# Fitting a nanobody to an ankyrin repeat protein

The starting design is a 119-residue nanobody that sits against the N-terminal helices of its target, an ankyrin repeat domain-containing protein from an unclassified Nostoc. The target sequence may cover just one domain.

Target: MKATALHASAYLRHPEVMKILIEYGINIDAQGPYNGYTALHDAVWQHNIEGVRLLVNAGARLDIKSKNGDTPLDIAKKSGRKEIVAMLSG

Starting nanobody: EVQLVESGGGLVQPGGSLRLSCAASGRTSSLDLMGWFRQAPGQEREFVALIALKRPRADYSDSAKGRFTISRDNAKNTVYLQMNSLKPEDTGVYFCAAFQIFGEFYLYWGQGTQVTVSS

Here is the predicted structure of the unmutated complex.
């Protein structure tokens, strides 16, 4: 079970659904109860590049830490996701 | 609990049309979105169309735009997918999905209805 529909659509790589949910006004920065992931953490974890782009463009916070203390950028670096690292870096 | 029942699938020739229906029953008042996904054998389910139940908004995959129209009848708790100009690549099982967005997340699936586009 995911904390929000946005977590689920990010995890399942459905960026069209993510776009609709964001426009519907879902809480973009909600954290899931098990690992503290936001939808952006899930999009990074699942290599959902278009999902990452949608979340960043919608103003998703980049500084939220999971229960492990990882930001989405930390996950991207650890997993060698160079395109996502570039998208999440200033 | 919410139950979703799809109908309207079948065999059609390329260029043909079908209209799918998905009736929702049970605790439907909390649902915010309904829509359609499809799955060909050996592939992941792919998004087709989604409609908001509480505001005038519909969204489509690139493959559906211009050919498919999603609509709703809130009094009947039913959504429809009008599929025109069907192609063999549209073949698959079409699943209705329903989402509760606010509060605790819920995603409900129907059992699917088969659409086959073949000569």
């Amino acid at each position: 079970m995911k904390a929000t529909a946005l977590h689920a659509s990010a995890y399942l790589r459905h960026p069209e659904v993510m776009k609709i949910l964001i426009e519907y006004g879902i809480n973009i920065d909600a954290q899931g109860p098990y690992n503290g992931y936001t939808a952006l953490h899930d999009a990074v974890w699942q290599h959902n590049i278009e999902g990452v782009r949608l979340l960043v463009n919608a103003g998703a916070r980049l500084d939220i830490k999971s229960k492990n203390g990882d930001t989405p950028l930390d996950i991207a670096k650890k997993s060698g996701r160079k395109e996502i690292v570039a998208m999440l870096s200033g | 609990e919410v139950q979703l029942v799809e109908s309207g699938g079948g065999l059609v020739q390329p260029g043909g049309s079908l209209r799918l229906s998905c009736a929702a029953s049970g605790r439907t008042s909390s649902l915010d979105l309904m829509g359609w996904f499809r799955q060909a054998p050996g592939q992941e389910r792919e998004f087709v169309a989604l409609i908001a139940l509480k505001r005038p908004r519909a969204d489509y995959s690139d493959s559906a735009k211009g050919r498919f129209t999603i609509s709703r009848d809130n009094a009947k708790n039913t959504v429809y997918l009008q599929m025109n100009s069907l192609k063999p690549e549209d073949t698959g099982v079409y699943f209705c999905a329903a989402f509760q967005i606010f509060g605790e997340f819920y995603l409900y699936w129907g059992q699917g209805t088969q659409v086959t586009v073949s000569s």

All structures and outcomes here come from computation, with nothing measured at the bench. Residues are numbered sequentially along each chain, not by an antibody scheme.

The nanobody's Leu33 in CDR1, Arg55 in CDR2, and Ile101 and Phe102 in CDR3 gather around the target's Tyr24. Its Leu50 and Asp59 lie against the target's Ile20, and its Phe37, Phe47 and Phe99 against Val17. Salt bridges join the nanobody's Glu44 and Arg57 to the target's Arg13 and Glu23, respectively. Every replacement below is in the nanobody.

## 1. What does I101V+E104Y do in CDR3?

Ile101 rests on the target's Leu21, Tyr24 and Ile26, while Glu104 only grazes its Met1. The design ranks higher than the start, and both replacements are carried forward.

Val101 keeps the target's Tyr24 and Ile26, and Tyr104 lies against its Ala3 and Pro33. The nanobody's Phe105 gains a backbone hydrogen bond to Ala3, although its Phe99 leaves Val17. An aromatic ring plausibly suits the nonpolar alanine and proline better than a carboxylate, but this pair alone cannot assign the credit.

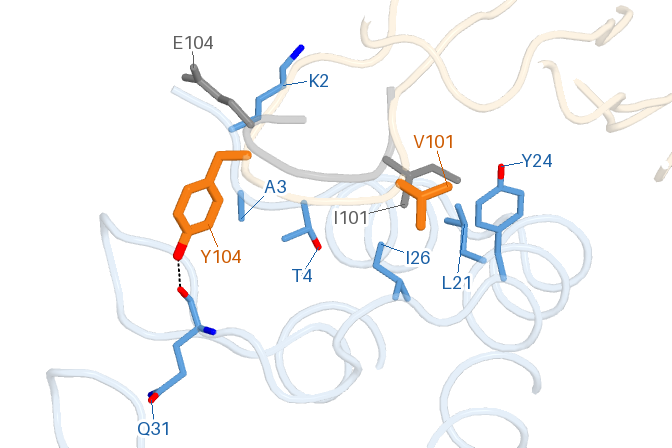
I101V+E104Y near the target's Ala3, Leu21, Tyr24 and Ile26, with old side chains gray, new ones orange and target residues blue. The close-ups each come from a single predicted structure, whose polar contacts are dashed; the text counts only contacts that most of the models share.

## 2. How does L33A+G103M fare?

Leu33 covers the target's Ile20 and Tyr24, and Gly103 brushes its Ala3 and Thr4. Predicted affinity is far lower than for the best design so far, and the complex cannot be modelled reliably. Alanine may leave a hydrophobic gap, or methionine may crowd the CDR3 loop.

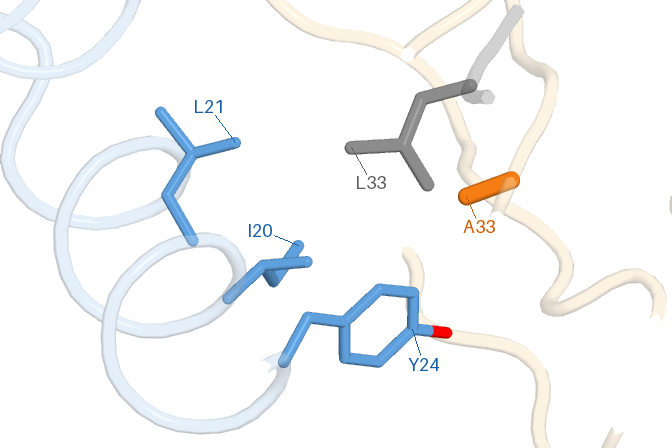
L33A beside the target's Ile20, Leu21 and Tyr24.

## 3. What comes of A52M+F105M?

Ala52 in CDR2 touches the target's Tyr24, while Phe105 meets its Ala5 and makes the backbone bond to Ala3. This design ranks lower. Its placement is uncertain, so the contacts cannot show whether one methionine or the combination is responsible.

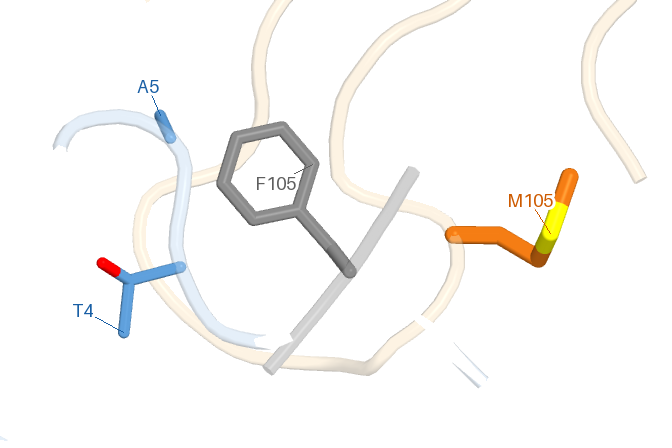
F105M laid onto the earlier design's pose, near the target's Thr4 and Ala5.

## 4. What about G103D+F105M?

Gly103 lightly touches the target's Ala3 and Thr4, and Phe105 engages its Ala3 and Ala5. Predicted affinity is about unchanged, so the best design so far stays.

Asp103 skims the target's Thr4, Met105 skims Ala3 and Thr4, and the nanobody's Phe99 returns to Val17. The ring at 105 seems dispensable in this pose, unless opposing effects cancel.

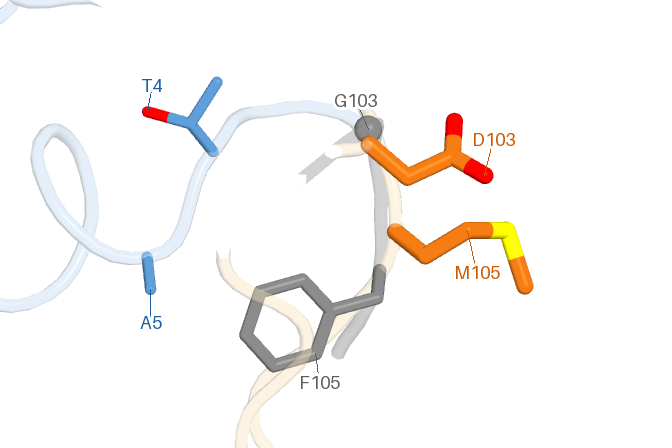
G103D+F105M near the target's Thr4 and Ala5.

## 5. Where does L33I+F102L lead?

Leu33 spans the target's Ile20 and Tyr24, and Phe102 lies along its Tyr24 and Gly25. The result is a predicted loss.

Ile33 retains Tyr24 but loses Ile20, and Leu102 has no lasting hold on the target. Both replacements remain hydrophobic, which suggests that shape and reach matter here, though their effects are not separated.

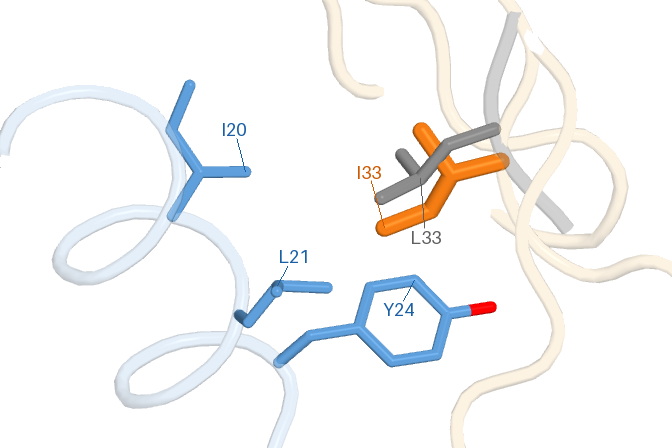
L33I beside the target's Ile20, Leu21 and Tyr24.

## 6. What does V101Q change?

Val101 sits against the target's Tyr24 and Ile26. With glutamine there, the design ranks lower and has no dependable pose. A longer side chain with a polar amide probably fits this hydrophobic patch poorly.

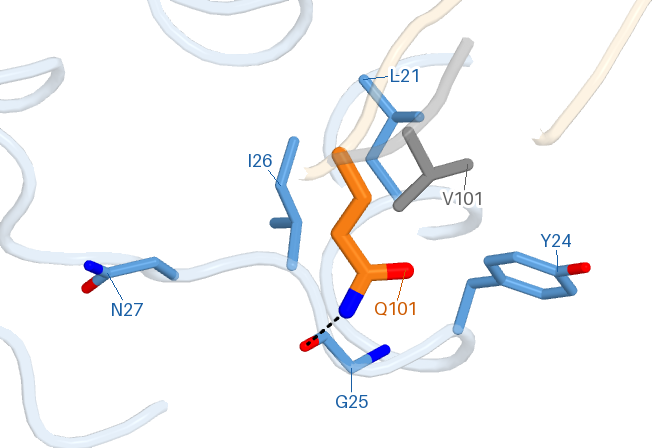
V101Q among the target's Leu21, Tyr24, Gly25, Ile26 and Asn27.

## 7. What happens with R57P+V101P?

Arg57 leans on the target's Glu23 and forms a salt bridge with it, while Val101 touches its Tyr24 and Ile26. The predicted loss is large, and the binding arrangement is unresolved. Proline cannot make the salt bridge, and it restricts the backbone at both sites, so lost charge pairing or distorted loops could be the cause.

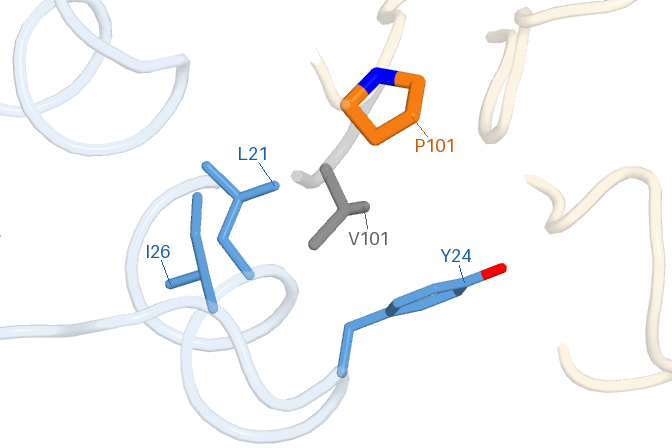
V101P laid onto the earlier design's pose, near the target's Leu21, Tyr24 and Ile26.

## 8. How does A52S compare?

Ala52 presents its methyl group to the target's Tyr24. Serine brings lower predicted affinity, even though it keeps that contact and adds a hydrogen bond to the tyrosine. The bond may not repay the cost of taking a hydroxyl out of water.

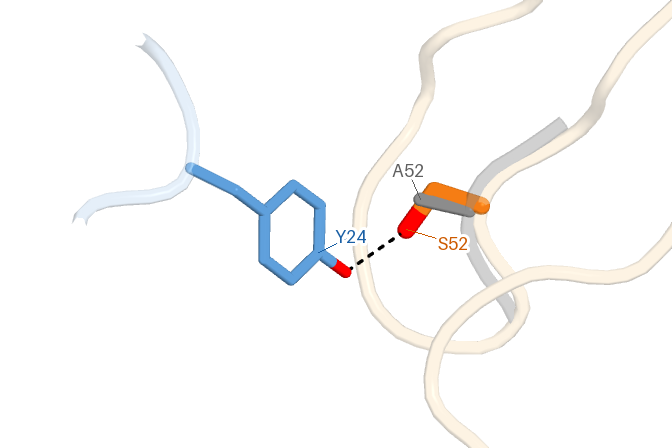
A52S next to the target's Tyr24.

## 9. What is the effect of Y104E?

Tyr104 lies against the target's Ala3 and Pro33, and this replacement restores the starting glutamate while keeping Val101. The design ranks lower, with no trustworthy pose. This isolates a benefit of tyrosine over glutamate, probably from covering nonpolar surface, and leaves the value of Val101 over isoleucine open.

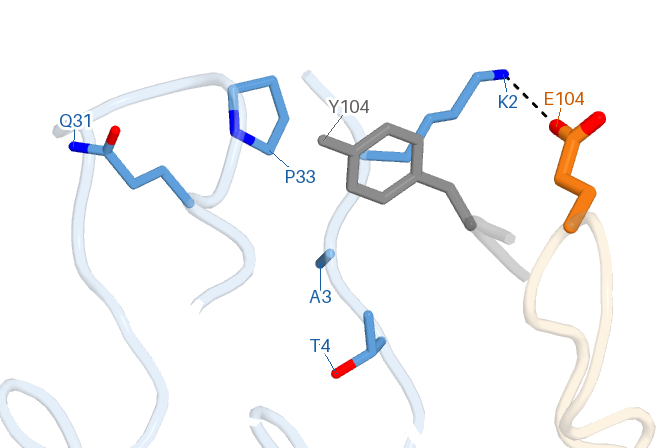
Y104E near the target's Lys2, Ala3, Thr4, Gln31 and Pro33.

## 10. How does L33F+D59N turn out?

Leu33 contacts the target's Ile20 and Tyr24, and Asp59 in CDR2 also meets Ile20. Together the replacements give a predicted loss.

Both new residues keep those partners, and the nanobody's Tyr104 picks up the target's Met1. However, its Leu50 loses Val17, and its Phe105 loses the backbone bond to Ala3. The bulkier ring may nudge the interface out of register, though the removed charge could also matter.

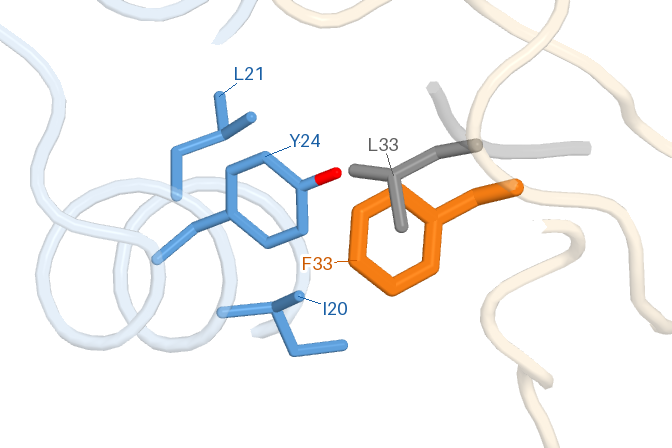
L33F beside the target's Ile20, Leu21 and Tyr24.

## 11. What follows from F105V?

Phe105 touches the target's Ala5 and bonds to the backbone of its Ala3. The ranking is essentially level, and phenylalanine is retained. Val105 makes only glancing contact with the target's Ala3, Thr4 and Ala5, again suggesting that this pose depends little on the ring.

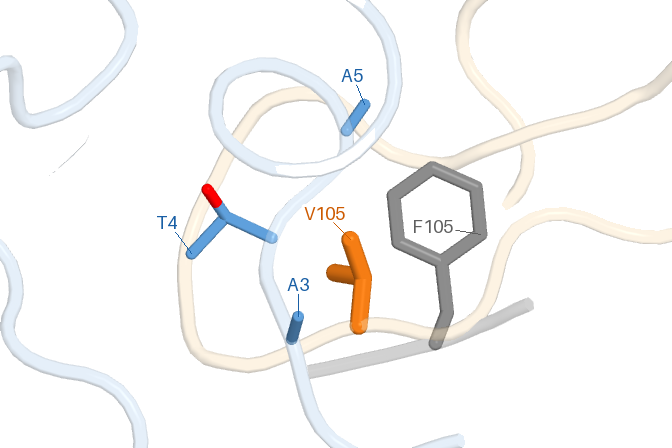
F105V near the target's Ala3, Thr4 and Ala5.

## 12. What does L50A+R55K do in CDR2?

Leu50 covers the target's Val17 and Ile20, while Arg55 lies on its Tyr24 and donates a hydrogen bond to that residue's backbone. Predicted affinity is lower, and the nanobody's position is in doubt. Alanine offers less hydrophobic surface, and lysine keeps the charge without arginine's flat guanidinium group. Either could account for the loss.

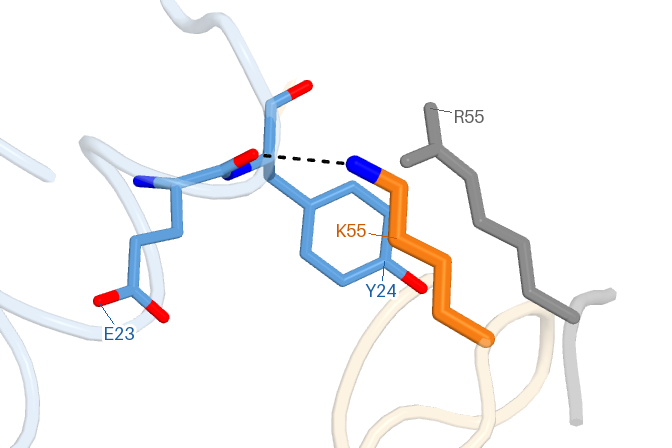
R55K beside the target's Glu23 and Tyr24.

## 13. What results from K54L+G103V?

Both old residues are peripheral, with Lys54 in CDR2 grazing the target's Tyr24 and Gly103 its Ala3 and Thr4. The design ranks lower.

Neither new side chain stays in contact, and the target's Val17 trades the nanobody's Leu50 for its Phe99. The contacts do not clearly explain the loss, though the added hydrophobic groups apparently find nothing on the target to cover.

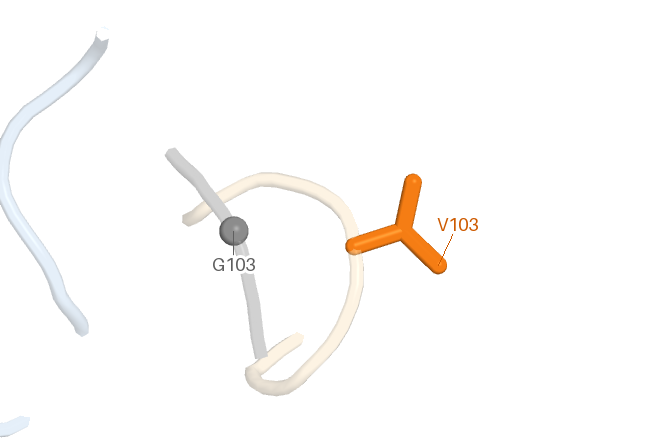
G103V, with no target residue close enough to be drawn.

## 14. How does G103D+L107E perform?

Gly103 brushes the target's Ala3 and Thr4, and Leu107 in CDR3 has no persistent partner on the target. The outcome is a predicted gain, and this becomes the best design so far.

Glu107 forms a hydrogen bond with the target's His14, while Asp103 makes no regular contact. The pose also shifts. The nanobody's Leu33 gains the target's Val17, and its Phe37 and Leu50 gain Glu16. Meanwhile Phe37 leaves His14 and Val17, and Phe47 also leaves Val17. A carboxylate is a good partner for histidine, making Glu107 the likelier contributor, but it is not tested alone.

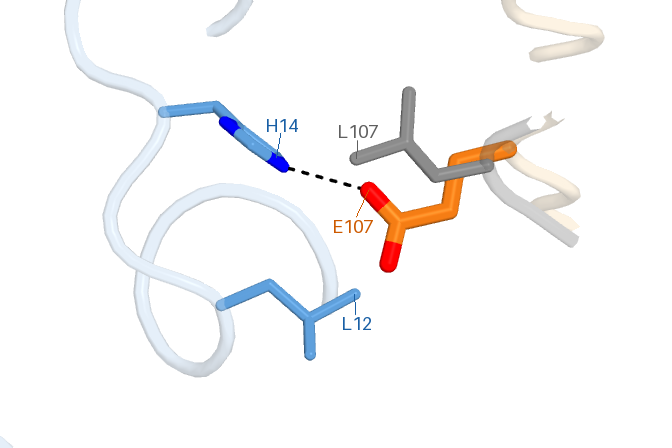
L107E near the target's Leu12 and His14, with the old binder laid onto the new pose.

## 15. What does A52M do on its own?

In the shifted pose, Ala52 only just reaches the target's Tyr24. The design ranks higher, and methionine is carried forward.

Met52 spans the target's Ile20 and Tyr24. The nanobody's Phe102 gains Leu21, while its Leu50 gives up Val17 and Ile20. The long, flexible side chain probably fills space that alanine leaves open. Since A52M+F105M ranks lower in design 3, the benefit may depend on the shifted pose or on keeping Phe105.

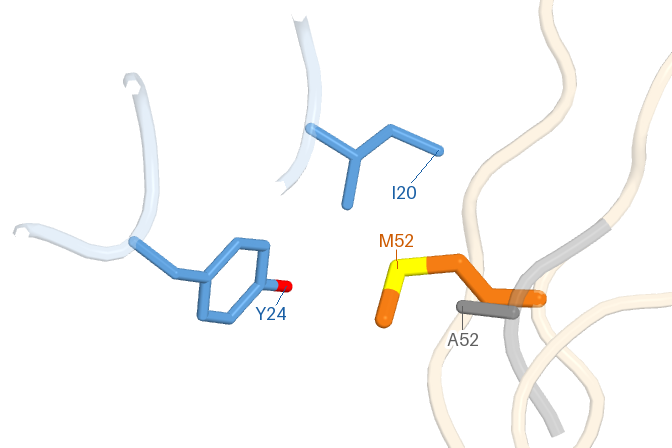
A52M beside the target's Ile20 and Tyr24.

## 16. What difference does R55I make?

Arg55 lies against the target's Tyr24. Isoleucine gives lower predicted affinity, although it still touches that residue. The contacts alone do not explain this, but arginine's reach and flat, charged tip may suit the tyrosine better.

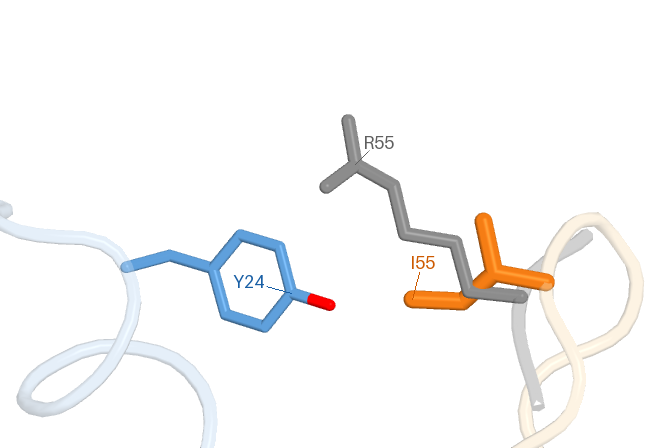
R55I next to the target's Tyr24.

## 17. How does L50N+E107L rank?

Leu50 now rests against the target's Glu16, and Glu107 holds the hydrogen bond to its His14. The design ranks far lower, and no convincing pose emerges. Leucine at 107 cannot make that bond, and asparagine puts a polar group among the nanobody's hydrophobic interface residues. Both may contribute.

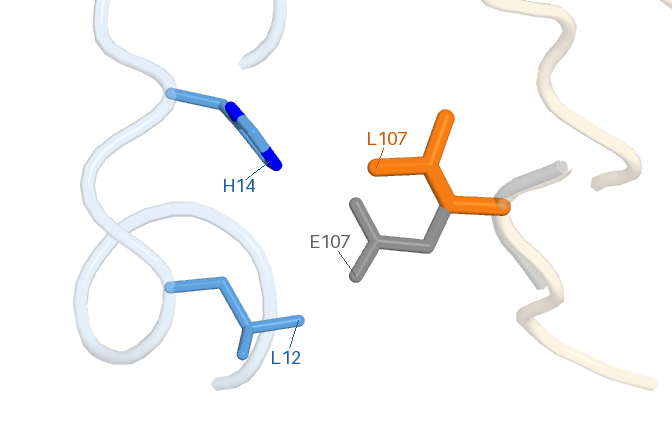
E107L laid onto the earlier design's pose, near the target's Leu12 and His14.

## Which design is best overall?

Design 15, carrying A52M+I101V+G103D+E104Y+L107E, ranks far higher than the start. Its predicted interface is moderately confident.

Final nanobody: EVQLVESGGGLVQPGGSLRLSCAASGRTSSLDLMGWFRQAPGQEREFVALIMLKRPRADYSDSAKGRFTISRDNAKNTVYLQMNSLKPEDTGVYFCAAFQVFDYFYEYWGQGTQVTVSS

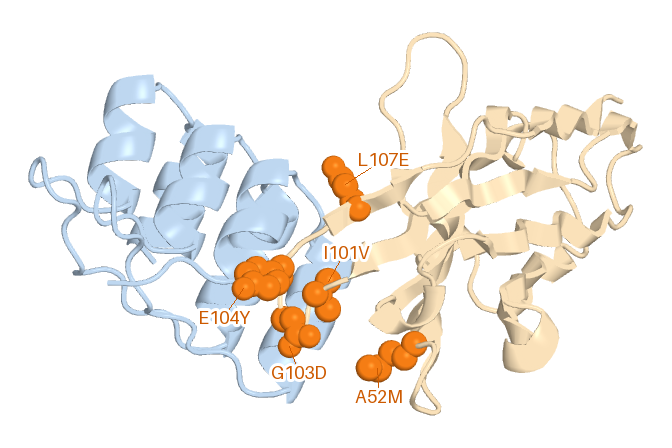
The whole final complex, with the target pale blue, the binder pale orange and side chains that differ from the start as orange spheres.

## What does this target want from a binder?

The predictions favor well-fitted hydrophobic cover for the helical face bearing the target's Val17, Ile20, Leu21 and Tyr24. The nanobody supplies it with Leu33, Met52, Phe99, Val101 and Phe102, with Arg55 also against Tyr24. Single replacements support methionine at 52 in the final pose, arginine over isoleucine at 55, valine over glutamine at 101, and tyrosine over glutamate at 104, although Tyr104 is not among the final contacts.

Around that face, the favored design pairs its Glu107 with the target's His14, Glu44 with Arg13, and Arg57 with Glu23, though Arg57 also sits near the like-charged Lys19. Its Phe37, Phe47 and Leu50 lie against the target's Glu16. Phe105 appears tolerant of replacement in the earlier pose, but it ends up against the target's Ala5, Ala8, Ser9 and Leu12, where no alternative is tested.

The predictions argue against serine at 52 and glutamine at 101, both polar groups beside the target's Tyr24. Paired replacements also counsel caution about altering Leu33, Leu50, Phe102 or Glu107, putting prolines at 57 and 101, and adding hydrophobic side chains that reach no partner.